# Side-chain swaps in a nanobody against a YqcC family protein

The target was a YqcC family protein from Neptunicella marina, or possibly one domain of it. Its modeled binding site spanned several helices and an adjoining loop, mixing hydrophobic and polar side chains.

Target sequence: MNDKDIYLITKYLLTELERHLVASHKWQIAPLDIHQLNSTAPFSCDVMPFENWLQFIFIPKMHVLVDAKHPLPSNMQLLPMAEQSWAGESNLQALLSVLEQFDLHYAGDNA

Starting nanobody (VHH) sequence: QVQLQESGGGLVQAGGSLRLSCAASAAGFIIYQMGWYRQAPGKERAAAAAAYYGGVTVAADSVKGRFTISRDNAKNTVYLQMNSLKPEDTAVYYCAALAVGGEILGYWGQGTQVTVSS

All complexes were modeled, and all binding outcomes were predicted from them rather than measured. Numbering ran sequentially along each chain, not by an antibody scheme. Each step swapped binder residues in the baseline, the best design up to that point.

## Step 1: Y32->V

Binder Y32, in CDR1, hydrogen-bonded to target E18 and lay against I59, P60 and H63. With Y32->V, the binder was predicted to bind far less avidly than the baseline. No reliable complex emerged, perhaps because valine lacked the reach of the ring.

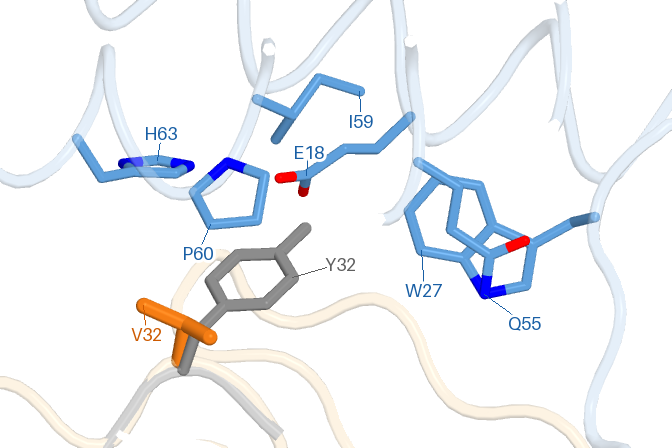
Y32->V overlaid on the baseline pose near target E18, I59, P60 and H63, with the old side chain gray, the new one orange and target residues blue. Each close-up shows one of several predicted models, with close polar atoms joined by dashes; the discussion ignores those that don't recur across predictions.

## Step 2: G106->N

Binder G106, in CDR3, only grazed target I34. The predicted effect of G106->N was to weaken binding greatly. The binder could not be placed with confidence; a polar amide may have been a poor neighbor for isoleucine.

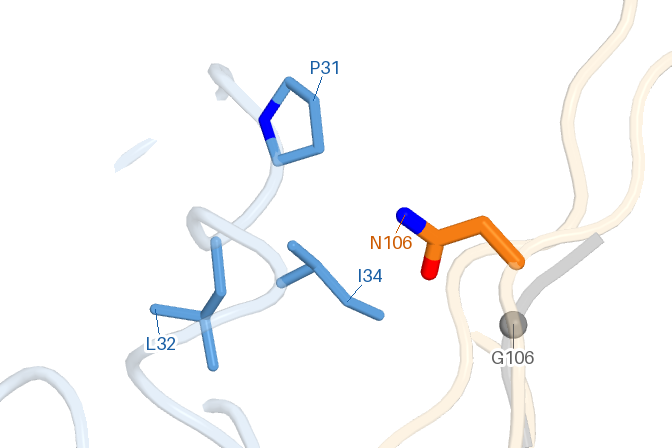
G106->N near target P31, L32 and I34.

## Step 3: Y32->I

Y32->I replaced the tyrosine that met target E18, I59, P60 and H63. On this target, the swap was a probable impairment. Isoleucine kept only the P60 contact, and binder I30 lost its contact with H63. A branched aliphatic chain apparently replaced little of what tyrosine supplied.

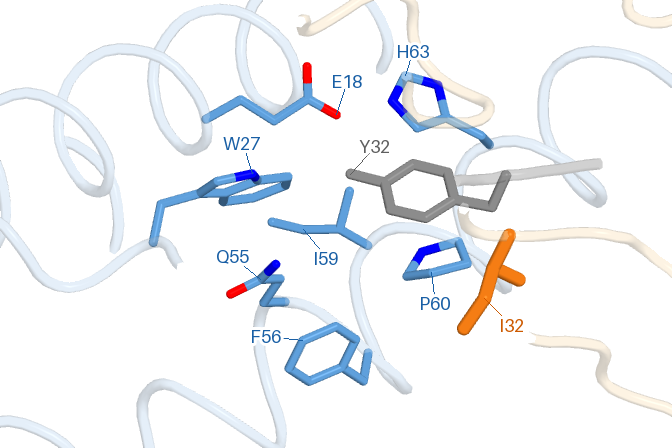
Y32->I near target E18, I59, P60 and H63.

## Step 4: A50->K

Binder A50, in CDR2, sat just within reach of target I29. Carrying A50->K, the modeled complex appeared far less stable than the baseline. It had no dependable geometry, possibly because a long, charged chain fitted badly against this nonpolar stretch of loop.

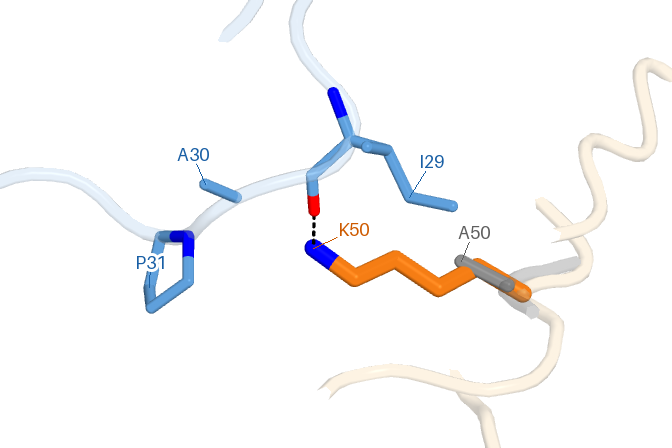
A50->K near target I29, A30 and P31.

## Step 5: V100->Y and G106->D

In CDR3, binder V100 rested on target P60, K61 and V64, while G106 skirted I34. The model indicated that V100->Y with G106->D severely weakened the interface. No credible arrangement resulted. Either added bulk at 100 or a charge beside I34 could have been responsible.

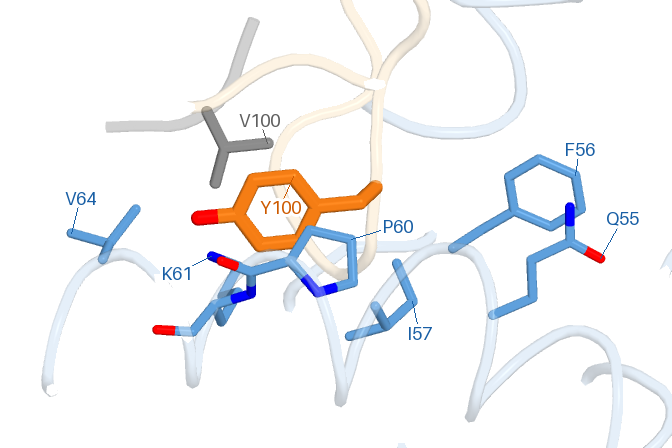
V100->Y overlaid on the baseline pose near target P60, K61 and V64.

## Step 6: Q33->M and G54->N

Binder Q33, in CDR1, brushed target F56, and G54, in CDR2, lay at the fringe of T15, E18 and H63. With Q33->M and G54->N, the binder was expected to bind much less avidly. Its placement was uncertain, and neither swap could be singled out.

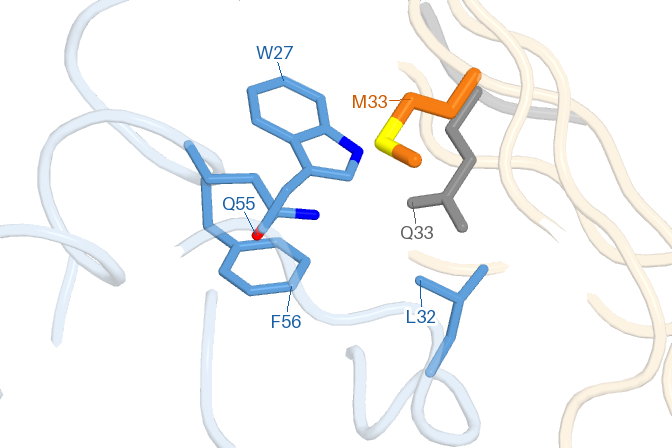
Q33->M overlaid on the baseline pose near target W27, Q55 and F56.

## Step 7: G106->R

G106->R put a long, positive side chain where the binder's glycine had scarcely met target I34. Its computed effect was to weaken binding sharply, and no trustworthy complex formed. Like asparagine and aspartate, arginine may have been too polar for this spot.

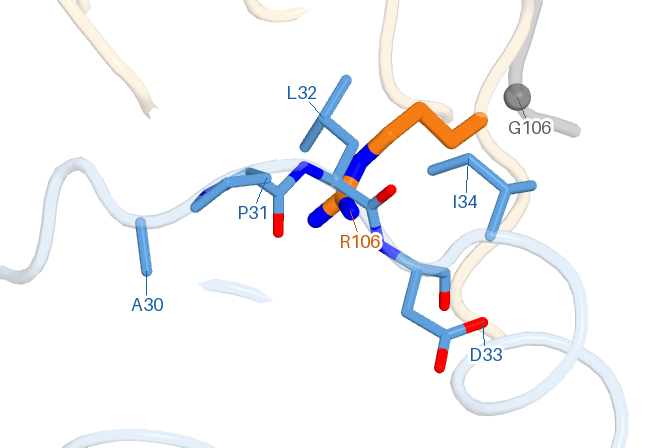
G106->R overlaid on the baseline pose near target P31, D33 and I34.

## Step 8: Q33->A

Q33->A shortened the binder glutamine that made marginal contact with target F56. The prediction was a probable improvement, and this design became the baseline.

Alanine itself only grazed target P31, but other binder residues gained contacts. Framework Y37 hydrogen-bonded to the backbone of target L32, A50 met P31, and A96 met L32. Removing the glutamine probably let the target loop settle closer.

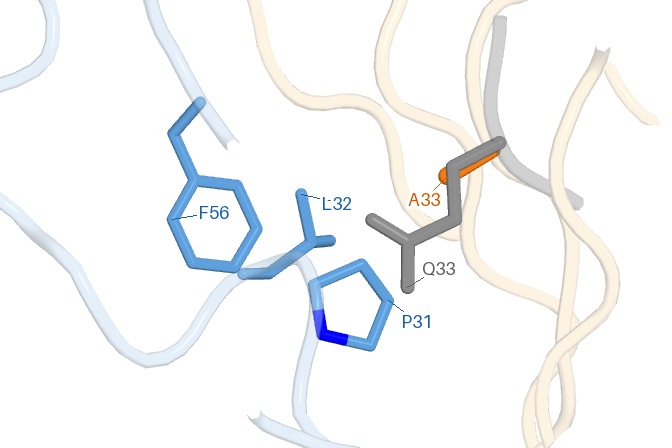
Q33->A near target P31, L32 and F56.

## Step 9: V58->L

Binder V58, in CDR2, lay against target W27 and I29. Carrying V58->L, the modeled complex appeared much less stable than the baseline. The model found no convincing position for the binder, and the contacts did not explain so large a loss from so mild a swap.

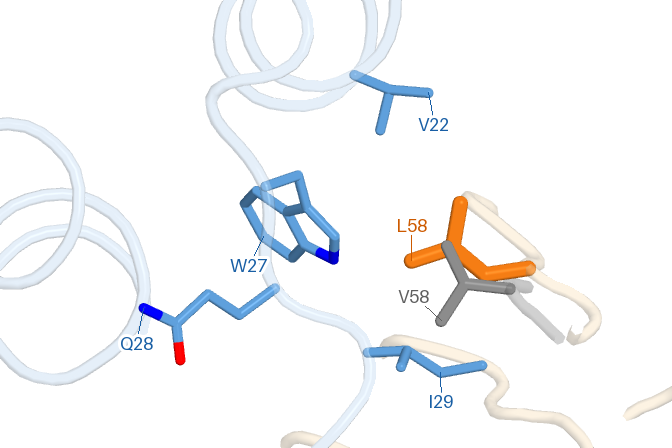
V58->L near target V22, W27 and I29.

## Step 10: I30->V

Binder I30, in CDR1, touched target H63, V64 and D67. According to the model, I30->V greatly weakened the interface. The complex was poorly defined, so any role for the missing carbon in reaching this helix remained a guess.

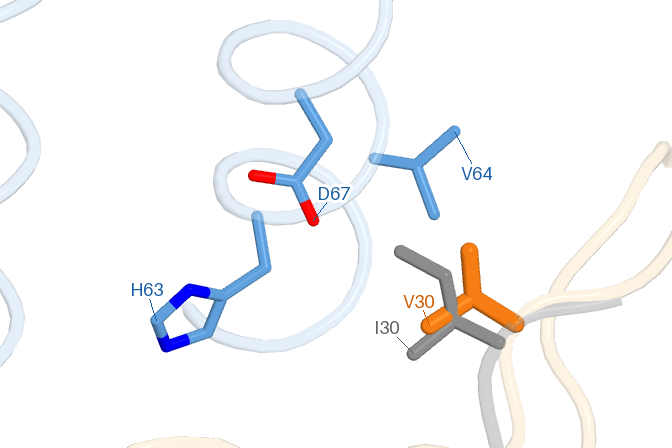
I30->V near target H63, V64 and D67.

## Step 11: Y32->M

In this baseline, binder Y32 hydrogen-bonded to the backbone of target Q55 and still covered I59, P60 and H63. With Y32->M, the binder was predicted to bind far less avidly. It adopted a different pose, with methionine against target F58 and K61. A flexible chain without ring or hydroxyl seemed unable to hold the earlier orientation.

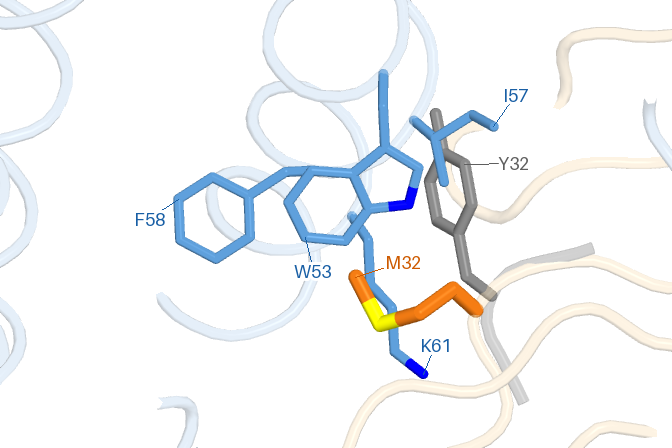
Y32->M near target I57, F58 and K61, with the baseline binder laid onto the variant's pose.

## Step 12: V56->T

Binder V56, in CDR2, contacted target E18, V22 and W27. The predicted effect of V56->T was to leave binding about as it was, and valine was retained. Threonine kept W27, lost V22 and hydrogen-bonded to E18. The new polar bond plausibly offset the lost hydrophobic contact.

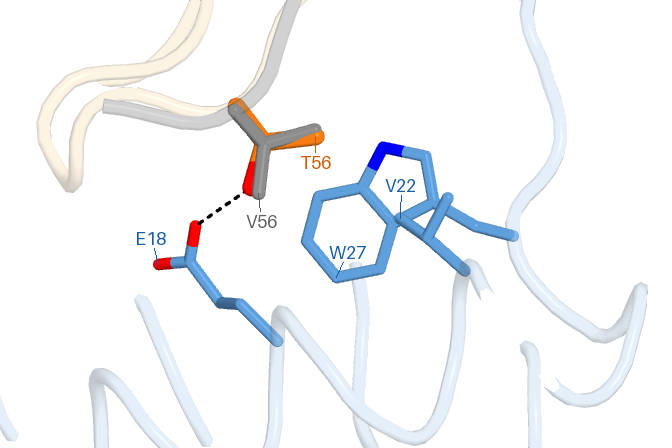
V56->T near target E18, V22 and W27.

## Step 13: Y52->H and G54->A

Binder Y52, in CDR2, leaned on target W27 and hydrogen-bonded to Q55 and the backbone of Q28; G54 lightly touched E18 and H63. Y52->H with G54->A was a probable large impairment, with no reliable model of the complex. A smaller, more polar ring or the loss of glycine's flexibility could have been the cause.

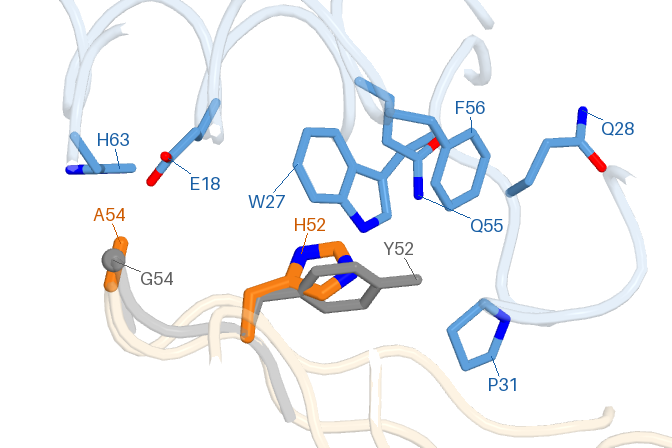
Y52->H and G54->A overlaid on the baseline pose near target E18, W27, Q55 and H63.

## Step 14: Y32->T

Y32->T put a short hydroxyl-bearing chain in place of the binder tyrosine that met target Q55, I59, P60 and H63. Carrying it, the computed complex appeared far less stable, and its geometry was unresolved. All four replacements at 32 had lost ground, suggesting that the position needed tyrosine's ring and reach.

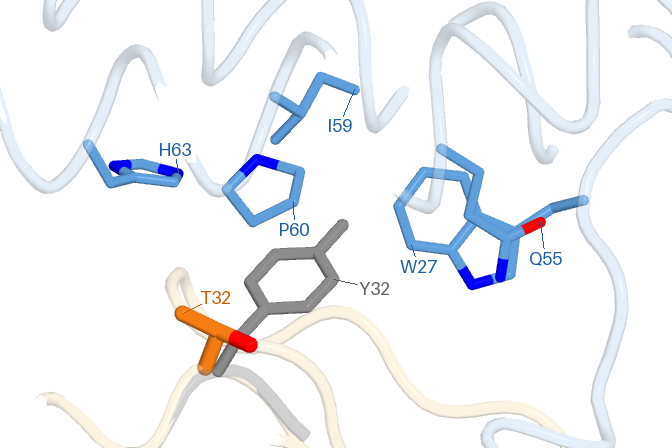
Y32->T overlaid on the baseline pose near target Q55, I59, P60 and H63.

## Step 15: I104->Y

Binder I104, in CDR3, rested against target I57 and K61. The model indicated that I104->Y strengthened the interface, and the swap joined Q33->A in the baseline.

Tyrosine kept both contacts and added target L37 and N38. It hydrogen-bonded to the backbone of F56, while its own backbone bonded to N38. The larger ring probably bridged the two helical segments, outweighing contacts lost between binder I30, Y32 and Y37 and target D67, H63 and A30, respectively.

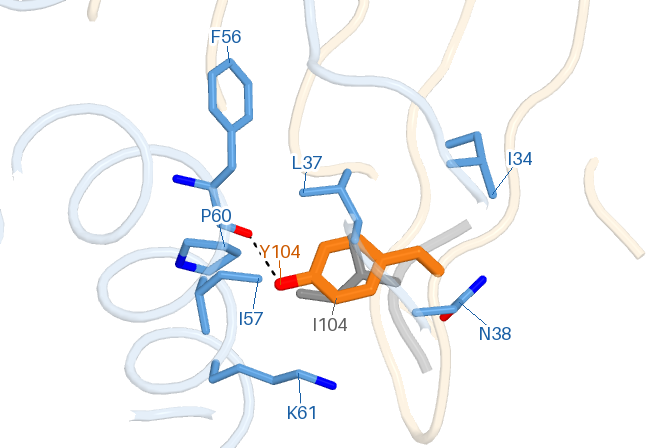
I104->Y near target L37, N38, F56, I57 and K61.

## Step 16: V58->L and G106->M

Binder V58 now contacted only target I29, and G106 still grazed I34. With V58->L and G106->M, the binder was expected to bind more avidly than the baseline, and both swaps were carried forward.

Leucine reached target W27 as well as I29, methionine settled against I34, and binder Y104 gained contact with F56. Added hydrophobic contact was a likely reason, but neither swap could be credited alone. V58->L by itself had fared badly in step 9, so its effect seemed to depend on methionine, Y104 or both.

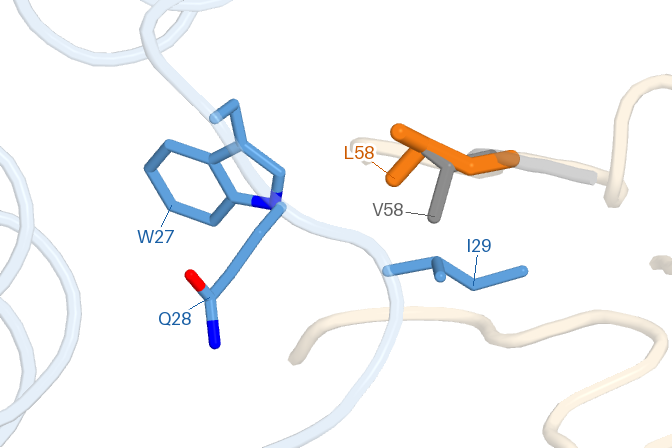
V58->L near target W27, Q28 and I29.

## Step 17: Y52->R

Binder Y52 now lay against target W27 and F56 and hydrogen-bonded to Q55 and the backbones of Q28 and I29. The computed effect of Y52->R was to weaken binding greatly. No well-defined complex remained; a flexible, charged chain probably suited these aromatic neighbors poorly.

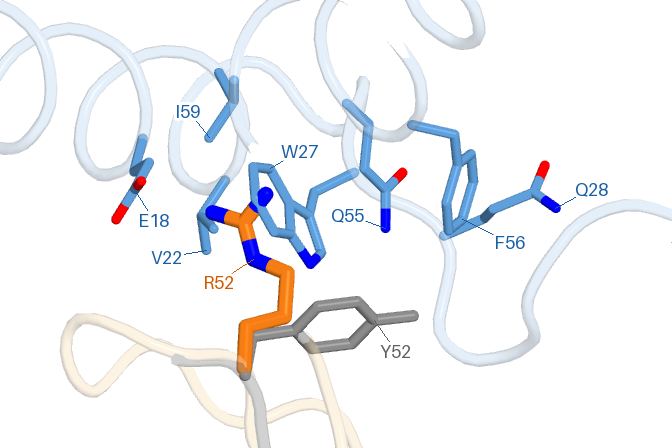
Y52->R overlaid on the baseline pose near target W27, Q28, Q55 and F56.

## Step 18: Y52->F

Y52->F removed only the hydroxyl from the binder tyrosine that met target W27, Q28, I29, Q55 and F56. The prediction was a probable wash, and tyrosine was retained. Phenylalanine kept just the W27 contact, which suggested that the ring mattered more than the hydrogen bonds.

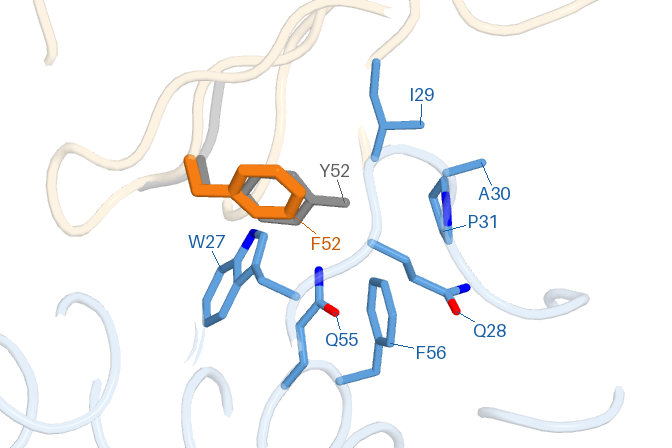
Y52->F near target W27, Q28, Q55 and F56.

## The resulting design

The best design came from step 16 and carried Q33->A, V58->L, I104->Y and G106->M. It was predicted to bind far better than the starting nanobody, with a confidently modeled interface.

Final sequence: QVQLQESGGGLVQAGGSLRLSCAASAAGFIIYAMGWYRQAPGKERAAAAAAYYGGVTLAADSVKGRFTISRDNAKNTVYLQMNSLKPEDTAVYYCAALAVGGEYLMYWGQGTQVTVSS

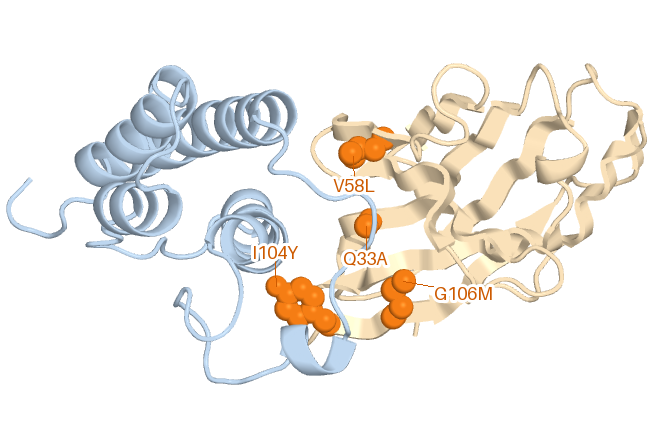
The whole final complex, with the target pale blue, the binder pale orange and side chains that differ from the start as orange spheres.

## What the predictions favored

The predictions favored three aromatic anchors on the binder: tyrosine at 32 against target Q55, I59 and P60; tyrosine or phenylalanine at 52 against W27; and tyrosine at 104, reaching from L37 and N38 to F56, I57 and K61. Binder Y53 also hydrogen-bonded to target D67, and L98 met P31 and L37, though neither was varied.

Around these anchors, the models preferred small side chains at binder 33 and 50 near the target loop, isoleucine at 30 by V64, and valine or threonine at 56 by E18. Leucine at 58, against W27 and I29, and methionine at 106, against I34, were supported only as a pair alongside Y104.

The swaps to avoid, on these predictions, were nonaromatic residues at 32, valine at 30, lysine at 50, arginine at 52, and polar or charged residues at 106. Changes to G54 and V100, and histidine at 52, appeared only in unfavorable pairs, so their separate effects remained unknown.